# Shaping a helical minibinder against PurS

The starting design is a 90-residue minibinder that rests its second and third helices against the phosphoribosylformylglycinamidine synthase subunit PurS from Gemmatimonadota. All structures and binding outcomes described here are computed predictions rather than measurements.

Target sequence: MTFQVHVRVMPRTGLLDPQGQAVEHALASLGFDGAGSVRIGRAIELAIEADSPADAERRVREMCDRLLANPVTEDYTLDVGTATREAA

Starting design: SRERREYLAFLRAAARRFKAIIEGLREAEIRDPVLRVKAMWALEDLEAHLASVEYQLREGPEGDMREQWRHIELFLEDMRRLLEKVRRAQ

Predicted starting complex, target first:
Amino acid sequence: MTFQVHVRVMPRTGLLDPQGQAVEHALASLGFDGAGSVRIGRAIELAIEADSPADAERRVREMCDRLLANPVTEDYTLDVGTATREAA
Amino acid sequence: SRERREYLAFLRAAARRFKAIIEGLREAEIRDPVLRVKAMWALEDLEAHLASVEYQLREGPEGDMREQWRHIELFLEDMRRLLEKVRRAQ
Repeated sequence: MTFQVHVRVMPRTGLLDPQGQAVEHALASLGFDGAGSVRIGRAIELAIEADSPADAERRVREMCDRLLANPVTEDYTLDVGTATREAA
Repeated sequence: SRERREYLAFLRAAARRFKAIIEGLREAEIRDPVLRVKAMWALEDLEAHLASVEYQLREGPEGDMREQWRHIELFLEDMRRLLEKVRRAQ
């Protein structure tokens, strides 16, 4: 079965987010006062062959731990979508 | 204050180290696809951190100085290790 998986990688909360700070400064210069706490991350979408939603989650979690997220500075969440039964 | 002066001195040193790591990663010919992706994202983060440090040096500290100091130290060490891996792979 093919699963669509959405991964959201974000800087760890409560600490420095320089990309967010840069966006905050730019928004202020454009006149959007009152915007704050901007956080910038990555959205990653992928398809994976797996036997179940739990299997898909397990495999994508390994990808996040080994590549898609930096464990020193980032957290991630993932959302396993509905499977499609496509013939190989 | 003394804490503020020490933080700004730390930021000046951090800026020099960020610039050196950025230069090293940009000059490397990275053949390993895993390291290439990690370096690609690291350069984005390094540039943003350098910009944030330079802003604070001009305009004064933003946010909690102790938390930022700790974060920047962790990040510098992580980036130093990445550059070391990249150089060893050449």

On the binder's second helix, Val37 and Lys38 lie against target Leu67, and Trp41 against Arg42 and Leu68. Ala48, His49 and Ser52 gather around target Pro18, Tyr55 meets His25, and Asp45 sits near the similarly charged target Glu74. Binder Ser52 also hydrogen-bonds to Gln21, and the loop residue Glu62 to both Gln21 and His25.

The third helix faces target loops, with binder Glu67 on Leu15, His71 on Leu16, and Asp78 on Asn70 and Val72. Each candidate is made from, and compared with, the best design so far, called the template.

## 1. Leu74Phe

With Leu74Phe in place, the binder is predicted to underperform the template. Leu74, on the third helix, only grazes target Val72, and phenylalanine makes no consistent contact at all. The rigid ring may suit this space less well than a branched aliphatic chain, and leucine is kept.

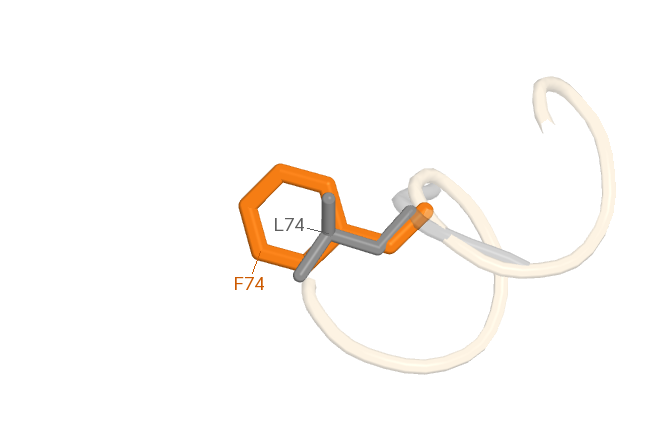
Leu74Phe, with no target residue near enough to draw; close-ups show the old side chain in gray, the new in orange and target residues in blue. These views use one predicted model apiece and draw its polar contacts as dashes; only those that persist from model to model count as bonds in the text.

## 2. His71Gln

Under His71Gln, predicted binding goes up. The histidine, on the third helix, simply rests against target Leu16. Glutamine lies along both Leu15 and Leu16 and hydrogen-bonds to the backbone of Gly14 and Leu16. Loops often leave backbone groups unpaired, and a flexible amide is probably well placed to satisfy them. This candidate becomes the template.

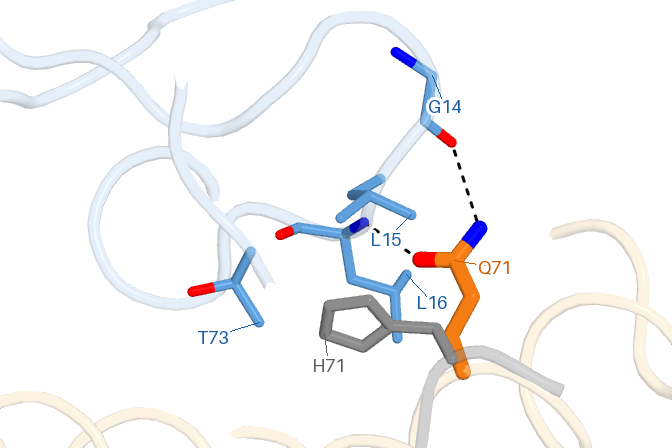
His71Gln with target Gly14, Leu15, Leu16 and Thr73.

## 3. Ile72Arg

The neighbouring mutation, Ile72Arg, is predicted to help binding. Isoleucine scarcely reaches target Leu16, whereas arginine settles against it. Arginine's long hydrocarbon stem can plausibly cover the leucine while its charged tip stays in water. Arg72 joins Gln71 in the template.

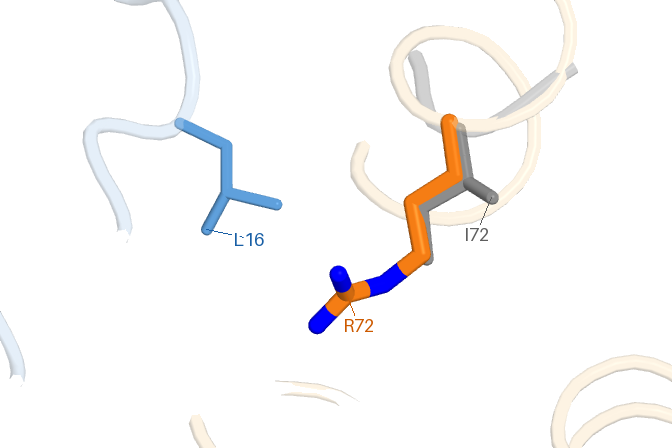
Ile72Arg with target Leu16.

## 4. Leu74Phe on the updated template

In the modelling, Leu74Phe appears to compromise binding. Binder Leu74 now sits properly against target Val72, and phenylalanine does so too. The contacts therefore do not explain the decline, though a poorer fit of the ring remains possible. The mutation is discarded.

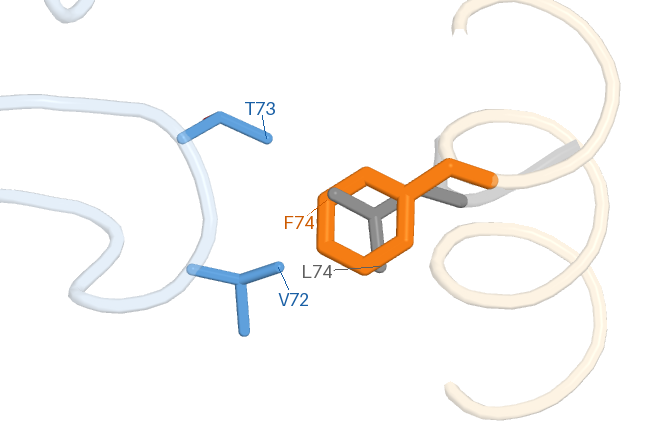
Leu74Phe with target Val72 and Thr73.

## 5. Pro33Asp and Leu74Phe

Carrying both Pro33Asp and Leu74Phe, the binder is expected to fall short of the template. Position 33, on the second helix, has no lasting contact with the target as either residue, while Phe74 loses leucine's contact with target Val72. Leu74Phe is unfavorable alone, so the role of Asp33 is unresolved. Neither is retained.

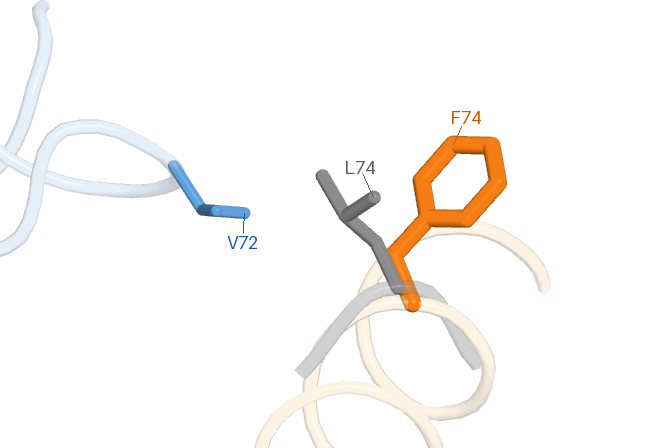
Leu74Phe with target Val72.

## 6. Glu77Ala

Predicted binding stays about level under Glu77Ala. Although this position is on the third helix, neither glutamate nor alanine steadily engages the target. Its charge seems to matter little, and the template is unchanged.

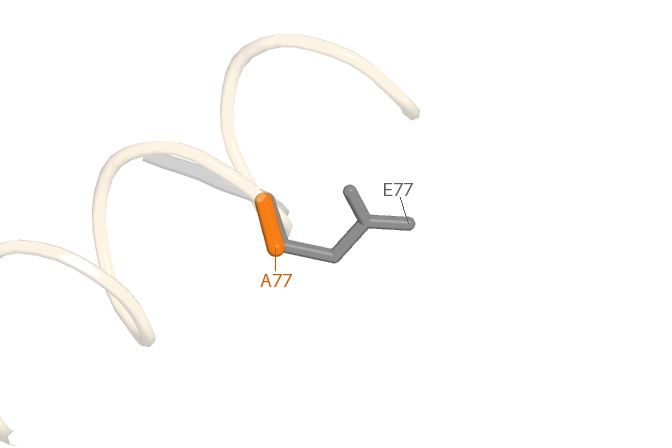
Glu77Ala, with no target residue close enough to draw.

## 7. Ala48Val

Ala48Val, on the second helix, is predicted to hurt binding. Alanine lies against target Pro18 and Gln19, and valine meets the same pair. With no new partner gained, the extra methyl groups may merely crowd a close approach; valine is also less comfortable in a helix. Alanine stays.

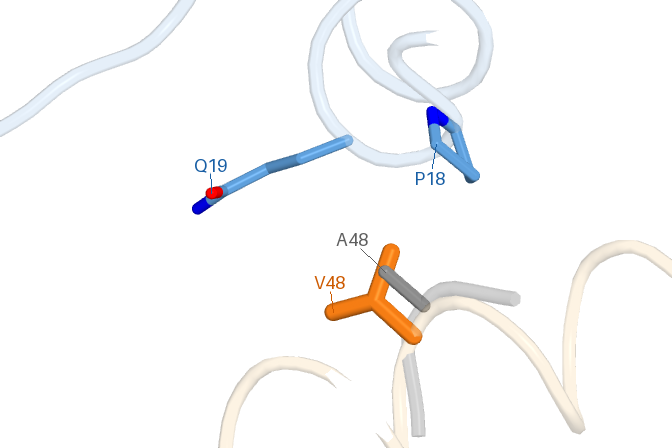
Ala48Val with target Pro18 and Gln19.

## 8. Tyr55Arg and Leu74Phe

By the calculations, Tyr55Arg together with Leu74Phe appears to weaken binding. Arg55 still lies against target His25, as tyrosine does on the second helix, and Phe74 still meets target Val72. The unchanged partners offer no explanation, and because Leu74Phe is detrimental alone, the loss cannot be assigned to arginine. Both mutations are dropped.

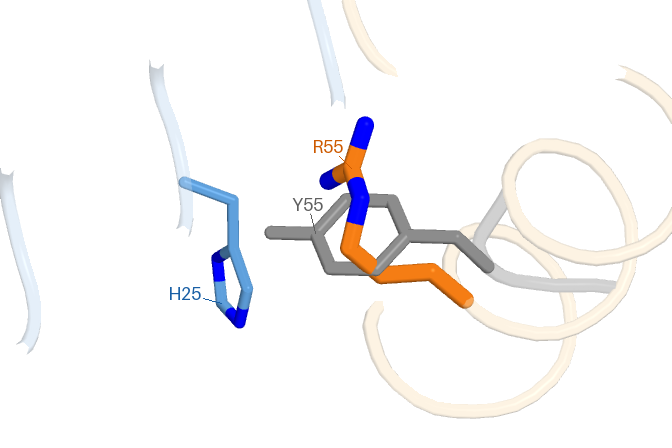
Tyr55Arg with target His25.

## 9. Asp78Ile

With Asp78Ile, the binder's predicted performance drops below the template's. Aspartate, on the third helix, hydrogen-bonds to target Asn70 and rests against Val72. Isoleucine preserves the nonpolar contact but cannot form the hydrogen bond, which is the likely cost. Asp78 is kept.

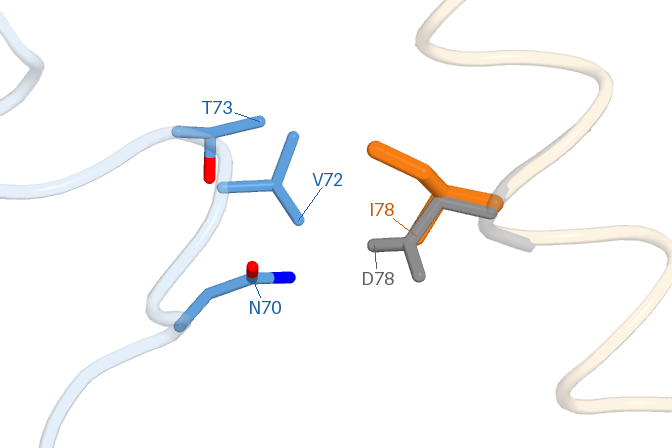
Asp78Ile with target Asn70, Val72 and Thr73.

## 10. Arg72Met

Computed binding goes down with Arg72Met. Methionine touches target Leu16 as arginine does, but binder Ser52 loses its contact with Pro18, hinting at a shift in how the binder sits. Since arginine outranks both isoleucine and methionine, its polar tip may matter as well as its reach, although no charged partner is evident. Arginine remains.

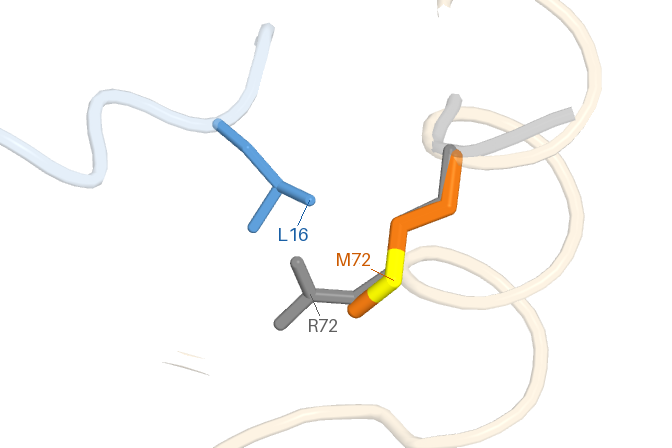
Arg72Met with target Leu16.

## 11. Ala51Phe and Met79Phe

The pair Ala51Phe and Met79Phe is predicted to improve binding. Position 51, on the second helix, has no stable target contact before or after, and on the third helix Phe79 gives up methionine's faint touch on target Asn70. The gain appears elsewhere, as binder Phe75 now lies against target Leu15 and Thr73. The new rings may adjust the binder's own packing so as to present Phe75, but their contributions cannot be separated. Both enter the template.

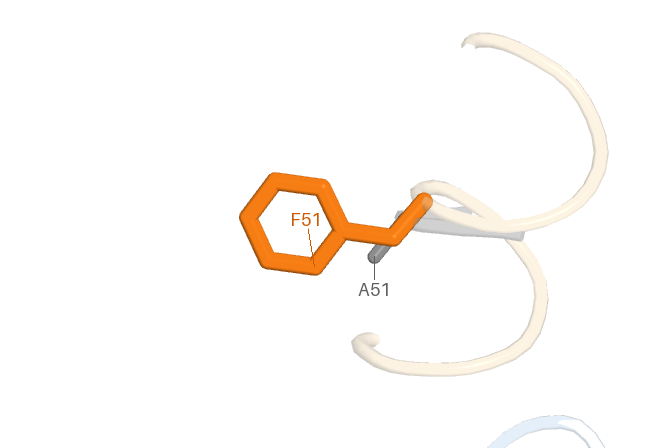
Ala51Phe, with no target residue within drawing range.

## 12. Leu8Phe and Glu23Arg

In the model, Leu8Phe with Glu23Arg appears to be neutral. Both lie on the first helix, and neither position holds a contact with the target before or after mutation. This probably explains why added bulk and a charge reversal together change so little. Neither is carried forward.

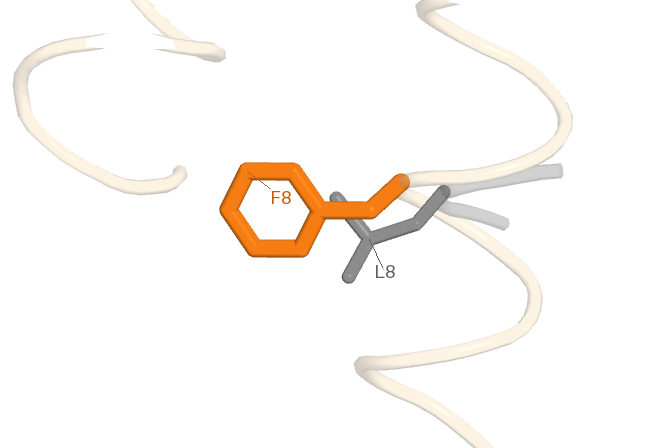
Leu8Phe, with no target residue near enough to be shown.

## 13. Phe75Arg

With Phe75Arg in place, the binder is predicted to fall far below the template. Phenylalanine, on the third helix, spans target Leu15 and Thr73, whereas arginine retains only Thr73. Losing the leucine contact while bringing a charge into a largely nonpolar site is a plausible reason for so large a drop. The mutation is rejected.

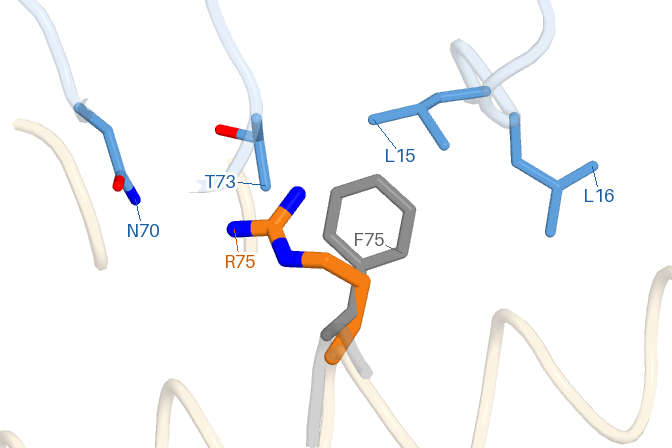
Phe75Arg with target Leu15, Leu16, Asn70 and Thr73.

## 14. Ala48Ile

Expected binding declines with Ala48Ile. Isoleucine meets target Pro18 and Gln19, as alanine does, and binder Glu62 gains a hydrogen bond to His25. However, binder Asp45 loses its hydrogen bond to Gln19, and binder Gln68 and Gln71 no longer rest on Leu16. As with valine, a larger branched side chain seems to disturb a snug fit, so Ala48 is retained.

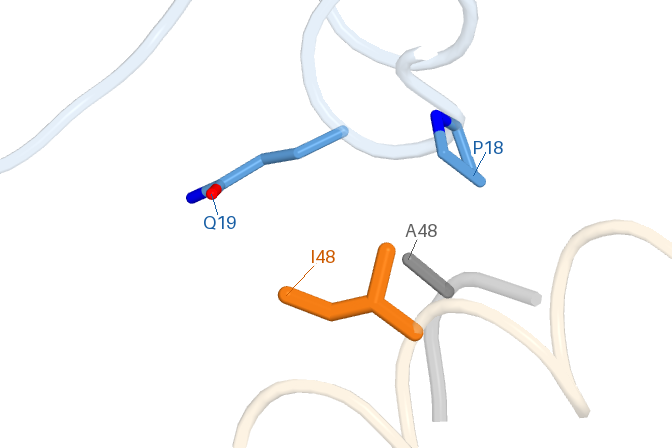
Ala48Ile with target Pro18 and Gln19.

## 15. Phe75Leu

Phe75Leu is predicted to impair binding. Like arginine, leucine keeps target Thr73 and loses Leu15, though the penalty is smaller. Nonpolar character alone thus seems insufficient, and the breadth of the ring is probably needed to bridge both residues. Phe75 stays.

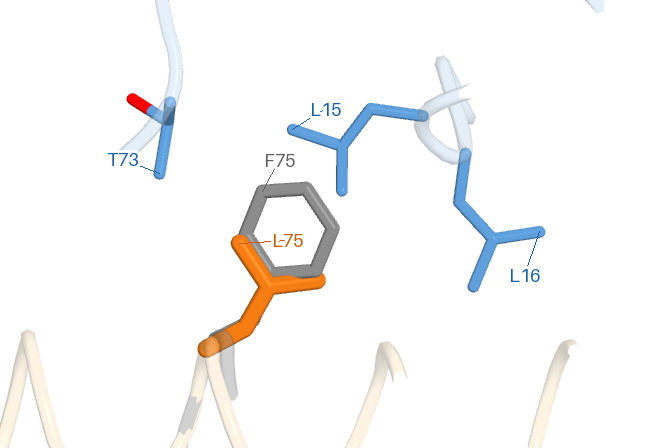
Phe75Leu with target Leu15, Leu16 and Thr73.

## 16. Asp45Glu

As computed, Asp45Glu appears to leave binding about the same. Aspartate, on the second helix, hydrogen-bonds to target Gln19, and glutamate loses this bond while remaining near the negative charge of target Glu74. The bond may contribute little on balance. The template keeps aspartate.

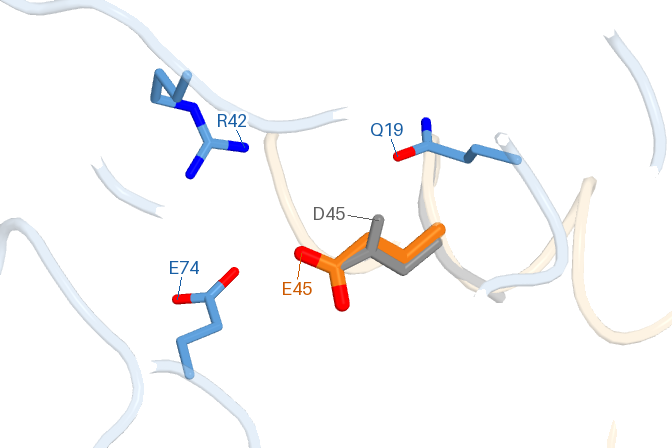
Asp45Glu with target Gln19, Arg42 and Glu74.

## The resulting design

The best design is candidate 11, which combines Ala51Phe, His71Gln, Ile72Arg and Met79Phe. It is predicted to bind far better than the starting design, and its interface is modelled with confidence.

Final design: SRERREYLAFLRAAARRFKAIIEGLREAEIRDPVLRVKAMWALEDLEAHLFSVEYQLREGPEGDMREQWRQRELFLEDFRRLLEKVRRAQ

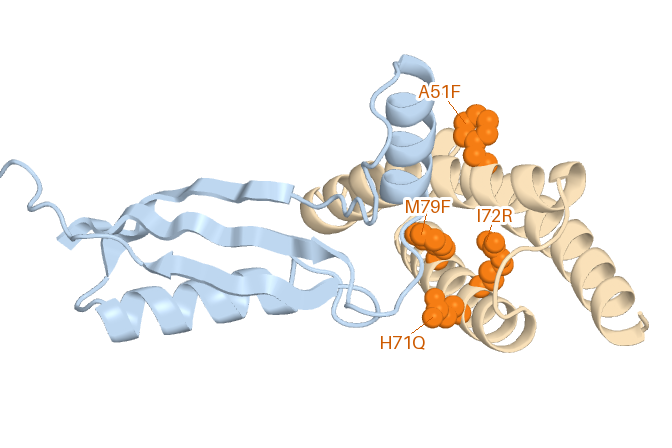
The final complex, with the target in pale blue, the binder in pale orange and side chains that differ from the start as orange spheres.

## What the target favors

The predictions favor a third helix fitted closely to the target's loops. Binder position 71 prefers an amide that pairs with the backbone of Gly14 and Leu16, and position 72 prefers arginine lying on Leu16. Position 75 calls for an aromatic ring across Leu15 and Thr73. Beside target Val72, the favored residues are leucine at 74 and an aspartate at 78 that hydrogen-bonds to Asn70. Phenylalanines at 51 and 79 help as a pair, apparently indirectly.

On the second helix, the predictions favor a small residue at 48, against target Pro18 and Gln19. Binder Val37, Lys38 and Trp41 cover the patch formed by Arg42, Arg66, Leu67 and Leu68, His49 and Ser52 flank Pro18, and Tyr55 meets His25, although none of these is varied on its own. Either acidic residue is tolerated at 45.

The changes to avoid, by these predictions, are branched bulk at 48, isoleucine or methionine at 72, phenylalanine at 74, isoleucine at 78, and the loss of the ring at 75, above all in exchange for arginine.